# Minibinder variants against a C40 family peptidase

The binder covers a mixed surface on a C40 family peptidase from Bacteroidota. It runs from a hydrophobic patch, formed by the target's N-terminal helix and nearby strands, to polar loops and a short, tyrosine-bearing helix. The binder is an 83-residue helical protein that meets this surface mainly through its first, third and fifth helices.

Target sequence: MLNHRLLTFLESWYGTRYRYGGIDSTGIDCSAFVQSFLVTLYGVMLPRTSQEQFTQCRKIKKSALQEGDLVFFRTQRKKAVSHVGVYLRNNKFAHASTSSGVMISDLDESYYSARFAGAGRYRMENESSR

Starting binder: SLIEAFLSGDPREFRRAARRALRNPRGDSARRFMALKWLAALEGGRYARSLERLMRRLRPRYTTPEERRLFREDLRILRAARR

In silico complex, binder last:
């Protein structure tokens, strides 16, 4: 049972093409998609790049992931974070994939599991406890 | 919807939604990829073959080394599932 706003957002974005530096529905990159997700659904502003998003987030354990938390990956040979997505539920996360555009993937897929770099939070930990 | 069913964590719900989505001859390639990939993971067989055909049509989109690596990993999993 997903929140209606969340499902509407995902349905409207699903399949949007990837474009390095892209910021809108004609093409979007991974960190811009996460910016759009958090501002639209939670009113939370993020830094522009995945590395800045990783550097500035409150680090959390993978086991503590909740909807709206960020998941970070190293998809290049360098140790720097190079990809980001937003956690949904049941090990699923949404992201702008370089190969397939905006899609939902699973953290247990071997590609993403092997490249997982960390998790972070920008949302208030509990909406009711502000 | 297919997205809602995928996120539910219920494989029966997903199978129903995915099969419904695949019966649509005008379904977009992104949702078809989602349906085929995860049905192939659940059941193998003809879904793996259909996924391979779709991936070959989408292949020109994989232009960077990282994209090609992801494509090869998906293809390897797919071929293992067919055996």
């Amino acid at each position: 049972m997903l929140n209606h706003r969340l499902l509407t957002f995902l349905e409207s974005w699903y399949g949007t093409r990837y474009r390095y530096g892209g910021i809108d529905s004609t093409g979007i990159d991974c960190s811009a998609f996460v910016q759009s997700f958090l501002v639209t659904l939670y009113g939370v502003m993020l830094p522009r790049t995945s590395q800045e998003q990783f550097t500035q987030c409150r680090k959390i354990k993978k086991s503590a992931l909740q909807e709206g938390d960020l998941v970070f990956f190293r998809t290049q040979r360098k140790k720097a974070v190079s990809h980001v997505g937003v956690y949904l539920r049941n090990n699923k996360f949404a992201h702008a994939s370089t190969s397939s555009g905006v899609m939902i993937s699973d953290l247990d897929e071997s590609y993403y599991s092997a490249r997982f770099a960390g998790a972070g939070r920008y949302r208030m930990e509990n909406e009711s406890s502000r | 919807s297919l997205i809602e069913a995928f996120l539910s964590g219920d494989p029966r719900e997903f199978r129903r939604a995915a099969r419904r989505a695949l019966r649509n001859p005008r379904g977009d390639s992104a949702r078809r990829f989602m349906a085929l990939k995860w049905l192939a993971a659940l059941e193998g067989g003809r879904y793996a073959r259909s996924l391979e055909r779709l991936m070959r049509r989408l292949r020109p989109r994989y232009t960077t080394p990282e994209e090609r690596r992801l494509f090869r990993e998906d293809l390897r999993i797919l071929r293992a599932a067919r055996r």

All structures and binding changes described here are computed, not measured. Each variant is made from the best design so far and compared with it.

## 1. K37L+R82S

With K37L+R82S, the binder is predicted to bind much less strongly. Its Lys37, in helix 3, forms a salt bridge with target Glu109, whereas Arg82, in helix 5, has no consistent contact. The variant cannot be placed reliably on the target. Leucine's inability to pair with a carboxylate is a plausible cause, but the two mutations are not separated.

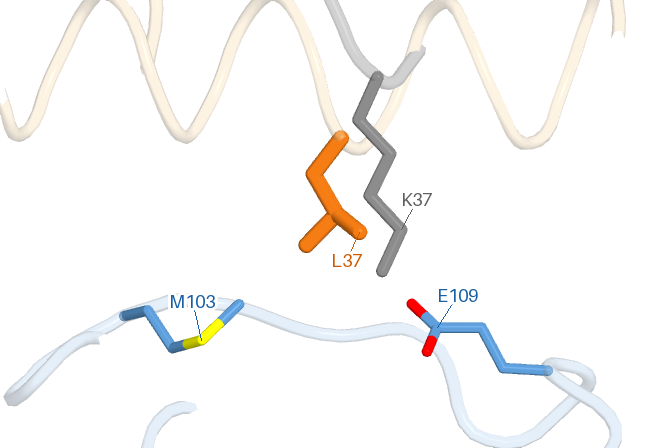
K37L near target Met103 and Glu109, with the old side chain in gray, the new one in orange and target residues in blue. Throughout, dashed lines are the polar contacts of just the one model drawn; the text goes by what most predictions agree on, which may be fewer bonds.

## 2. F6Y

Adding F6Y should make binding far weaker. Either ring at this helix 1 position lies against target Lys92 and Ile104. Elsewhere, binder Trp38 leaves target Asp106 and Glu109, while new contacts form with Met103 and the Thr98–Ser99 loop. The added hydroxyl may fit poorly and shift the binder.

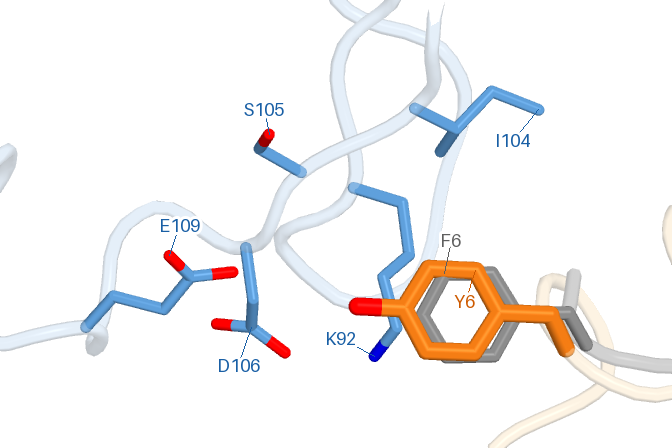
F6Y with target Lys92, Ile104, Ser105, Asp106 and Glu109.

## 3. R69E

The R69E variant is predicted to outperform the starting design. Binder Arg69, in helix 5, sits near the like charge of target Arg115. Glutamate turns that likely repulsion into a salt bridge and also rests against target Tyr111. Binder Met34 now reaches target Ile104, and binder Glu66 and Glu67 gain hydrogen bonds to target Tyr111 and Ser99, respectively. R69E is carried forward.

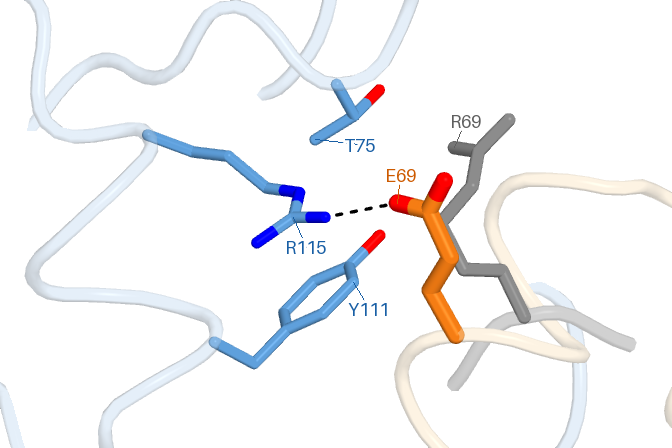
R69E with target Thr75, Tyr111 and Arg115.

## 4. A30D

Swapped into the best design so far, A30D leaves predicted binding about the same. Binder Ala30, in helix 3, touches target Tyr14. Aspartate keeps this contact, reaches Gly15 and forms a salt bridge with Arg17. The cost of stripping water from the charges may offset the new pairing. The variant is not adopted.

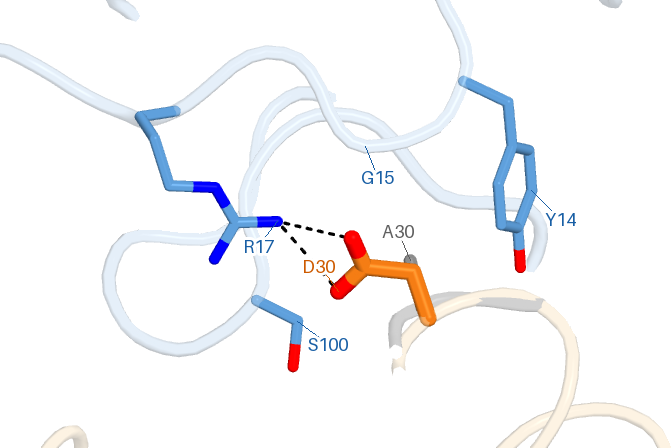
A30D with target Tyr14, Gly15, Arg17 and Ser100.

## 5. A30D+E73D

Edited by A30D+E73D, the binder is expected to bind more strongly. Its Asp30 again pairs with target Arg17. In helix 5, Glu73 hydrogen-bonds to target Ser110, whereas the shorter Asp73 nestles against Ser110 and Tyr111 and bonds to the Tyr111 backbone. This fit appears to outweigh its proximity to the negative target Glu109 and the loss of binder Glu67's bond to Ser99.

Since A30D alone makes little difference, the gain probably comes from E73D, by itself or in concert with Asp30. Both mutations are carried forward.

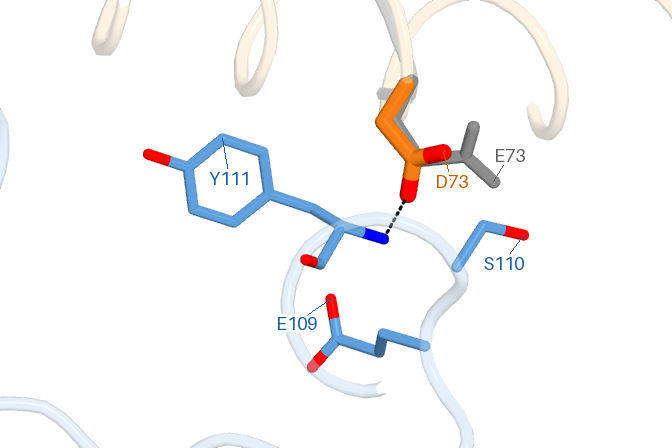
E73D with target Glu109, Ser110 and Tyr111.

## 6. D73Q

Introducing D73Q should weaken binding substantially. Glutamine removes the like charge near target Glu109, but it gives up Ser110 and the backbone hydrogen bond, and only grazes Tyr111. Binder Met34 and Glu66 also lose their links to target Ile104 and Tyr111. A short hydrogen-bond acceptor seems to matter more here than relief from repulsion, and Asp73 stays.

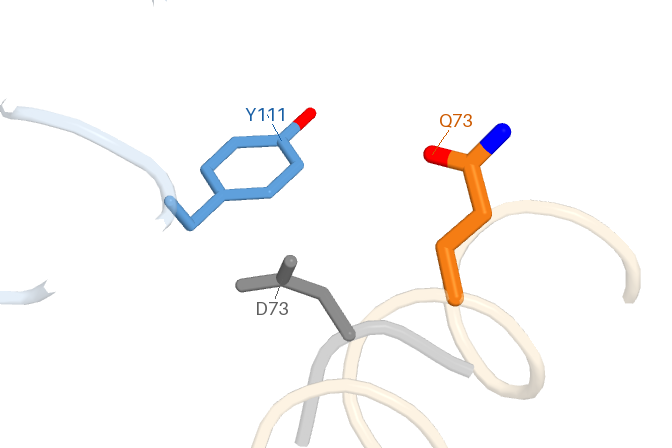
D73Q with target Tyr111, the earlier binder superimposed on the new pose.

## 7. R61K

The R61K variant is predicted to perform worse than the best design so far. Binder Arg61, in helix 4, touches target Ser99 and lies near the positive Arg17. Lysine keeps the like charge without touching Ser99, and binder Met34 loses target Ile104. These modest changes do not clearly account for the decline. Arg61 is retained.

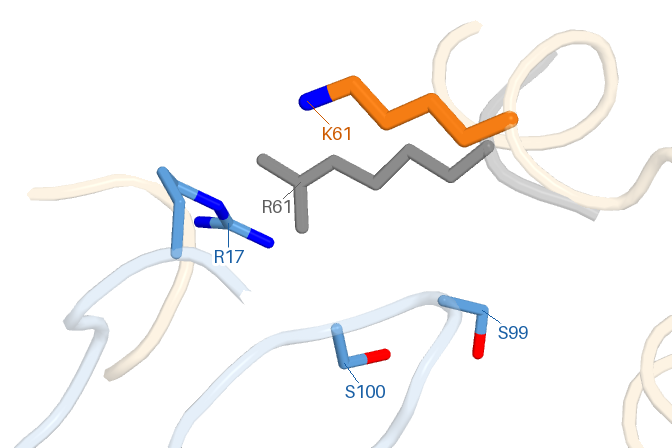
R61K with target Arg17, Ser99 and Ser100.

## 8. K37R

The K37R change sharply impairs predicted binding. Arginine preserves the salt bridge with target Glu109, yet binder Met34, Glu66 and Asp73 lose contacts with target Ile104, Tyr111 and Ser110, respectively. The bulkier guanidinium group may hold the bridge only by displacing the surrounding interface, so matching the charge appears insufficient. Lys37 stays.

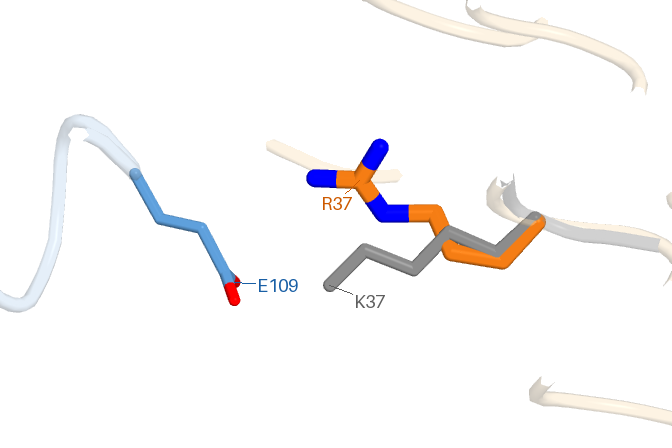
K37R with target Glu109.

## 9. E66L+L70M

With E66L+L70M, the binder is expected to bind much less strongly. In helix 5, Glu66 contacts target Thr75 and Gln76 and makes a backbone hydrogen bond with Tyr111, while Leu66 has no lasting partner. Binder Leu70 sits against target Tyr111 and Tyr112, but Met70 meets Thr98 instead. Binder Glu67 also loses its hydrogen bond to Thr98. Either mutation could loosen the helix, and neither is kept.

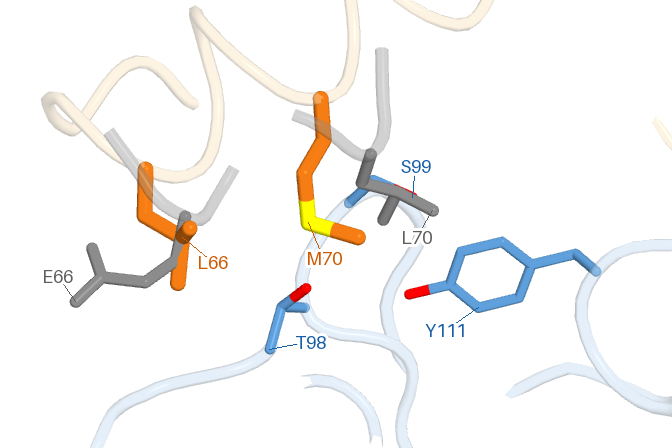
E66L+L70M with target Thr98, Ser99 and Tyr111, the earlier binder superimposed on the new pose.

## 10. E69N

Adding E69N should make binding far weaker. Shorter and uncharged, asparagine keeps neither the salt bridge with target Arg115 nor the packing against Tyr111. Binder Glu66 loses its bond to Tyr111 as well. Together with R69E, this suggests that the site rewards a negative charge with enough reach, beyond simply removing a positive one. Glu69 remains.

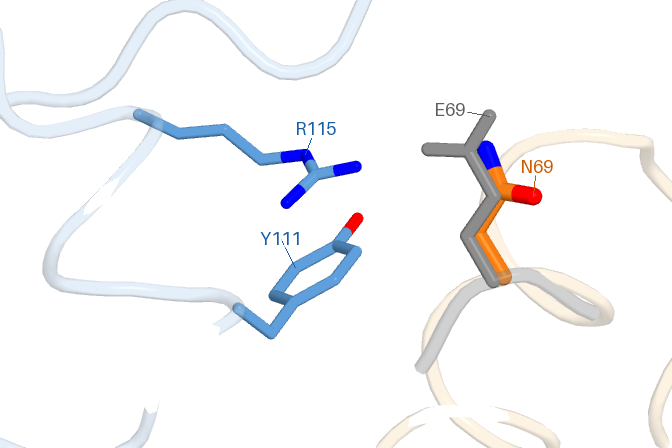
E69N with target Tyr111 and Arg115.

## 11. R31N

The R31N variant is predicted to fall far below the best design so far. Binder Arg31, in helix 3, forms a salt bridge with target Glu11, hydrogen-bonds to its backbone and lies against Tyr14. With asparagine, no dependable bound arrangement emerges. It probably lacks the length and charge to fill these roles, and Arg31 is kept.

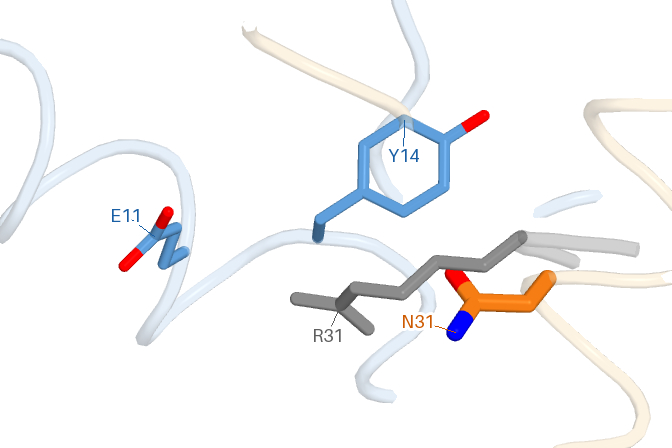
R31N with target Glu11 and Tyr14.

## 12. E67D

Swapped in, E67D boosts predicted binding. Both acids at this helix 5 position hydrogen-bond to target Thr98 and rest against Thr98 and Ser99. Neighboring Glu66 gains a hydrogen bond to target Gln76, while binder Arg61 leaves Ser99. The shorter side chain may let the helix settle more favorably, although its own contacts do not explain the gain. E67D is carried forward.

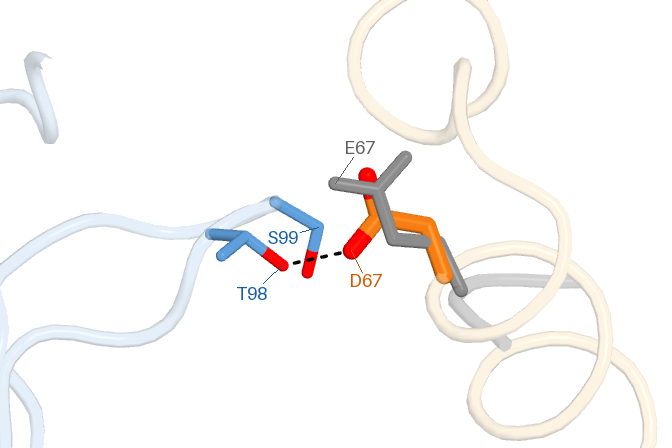
E67D with target Thr98 and Ser99.

## 13. R61N

With R61N, the binder is expected to bind about as strongly as before. Asparagine removes the like charge near target Arg17 and only brushes Ser99. That repulsion therefore seems to cost little, unlike the one at binder position 69. Why lysine fares worse here while asparagine is tolerated remains unclear. Arg61 stays.

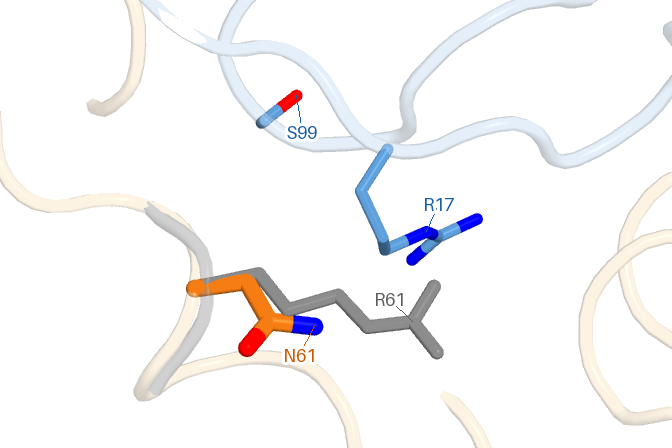
R61N with target Arg17 and Ser99.

## 14. E4H+L7P

Adding E4H+L7P should weaken binding severely. In helix 1, binder Glu4 touches target Leu7. The binder's own Leu7 lies among target Leu2, Leu88, Arg89, Lys92 and Ile104, and its backbone hydrogen-bonds to Asn90. The variant has no reliable placement. Proline would be expected to distort the helix and fill the site poorly, but histidine may also contribute. Both are set aside.

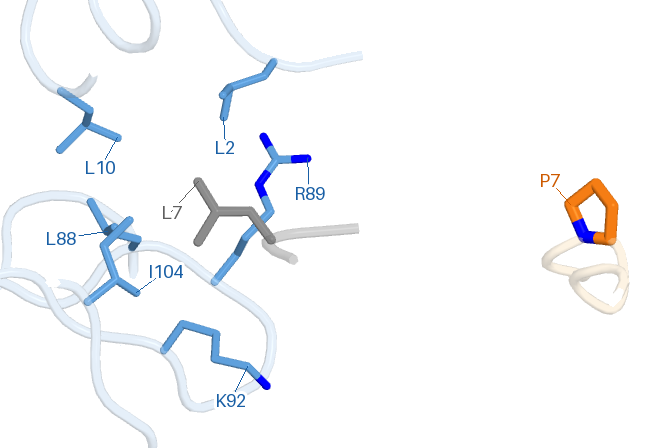
L7P with target Leu2, Leu10, Leu88, Arg89, Lys92 and Ile104, the variant superimposed on the earlier design's pose.

## 15. L7F+D67M

The L7F+D67M variant is predicted to perform far worse than the best design so far. Its position on the target is uncertain, so no new contacts can be assigned. Phenylalanine may crowd the site occupied by binder Leu7, and methionine is a poor substitute for Asp67 in hydrogen-bonding to target Thr98. Their effects cannot be told apart, and neither is adopted.

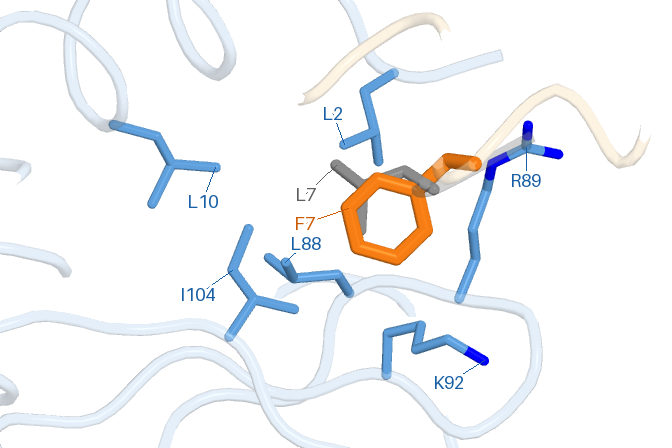
L7F with target Leu2, Leu10, Leu88, Arg89, Lys92 and Ile104.

## 16. F6M

The F6M change impairs predicted binding. Methionine still contacts target Lys92 and Ile104, but binder Met34 loses Ile104, while Arg61 regains target Ser99. A flexible chain may fill this space less well than a flat ring. With the F6Y result, this points to a preference for a nonpolar aromatic side chain, and Phe6 stays.

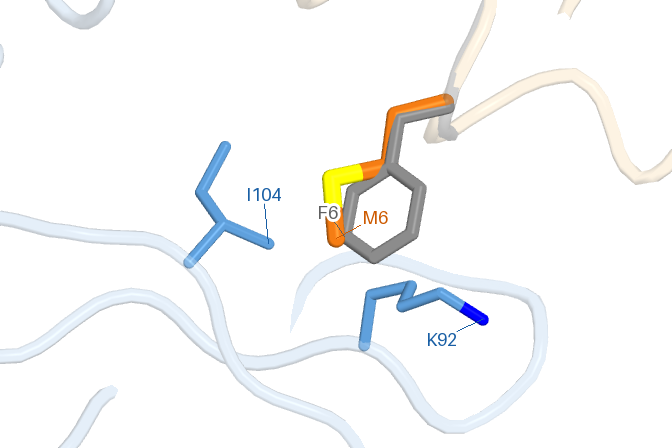
F6M with target Lys92 and Ile104.

## 17. F6Y+L70Y

Edited by F6Y+L70Y, the binder is expected to bind less strongly. Its Tyr6 keeps target Lys92 and Ile104, and Tyr70 keeps Tyr111 and Tyr112 while adding a hydrogen bond to Glu109. However, binder Met34, Trp38 and Asp73 lose links to target Ile104, Asp106 and Ser110, respectively. F6Y alone is unfavorable in the starting design and may be responsible here, leaving the effect of L70Y unresolved. Neither is kept.

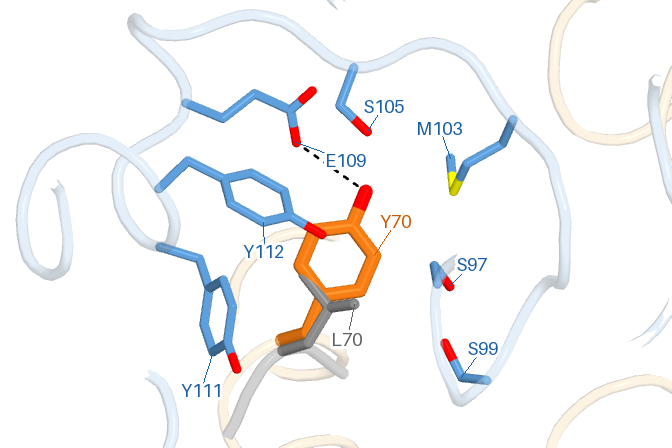
L70Y with target Ser97, Ser99, Met103, Ser105, Glu109, Tyr111 and Tyr112.

## The final design and what the target favors

The best design overall is variant 12, which carries A30D+E67D+R69E+E73D. Its interface is modelled with confidence, and it is predicted to bind far more strongly than the starting design.

Final binder: SLIEAFLSGDPREFRRAARRALRNPRGDSDRRFMALKWLAALEGGRYARSLERLMRRLRPRYTTPEDRELFRDDLRILRAARR

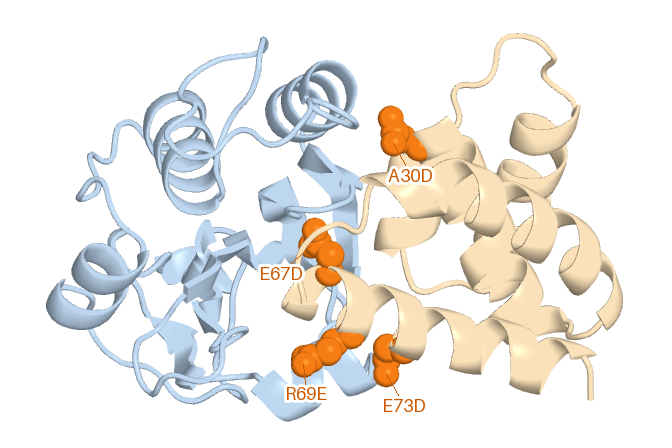
The final complex, with the target in pale blue, the binder in pale orange and side chains that differ from the start as orange spheres.

The predictions favor nonpolar packing from helix 1, where binder Ile3, Phe6 and Leu7 surround target Ile104. Phenylalanine is preferred to tyrosine or methionine at position 6, while Leu7 is changed only in pairs and Ile3 is untested. In helix 3, they favor Arg31 against target Glu11 and Tyr14, and lysine rather than arginine at position 37 against Glu109. Binder Met34 also bears watching, since many weaker variants lose its contact with target Ile104.

In helix 5, the predictions favor acids of the right length: glutamate at 69 to reach target Arg115, aspartate at 67 against Thr98 and Ser99, and aspartate at 73 against Ser110 and Tyr111. Binder Glu66 and Leu70 complete this face, though neither is tested alone. Positions 30 and 61, near target Arg17, appear less decisive.

The changes to avoid are a positive charge facing target Arg115, neutral amides at binder positions 31, 69 and 73, and probably proline or extra bulk at position 7. Even substitutions that preserve a charge or a local contact can weaken predicted binding when the rest of the interface shifts.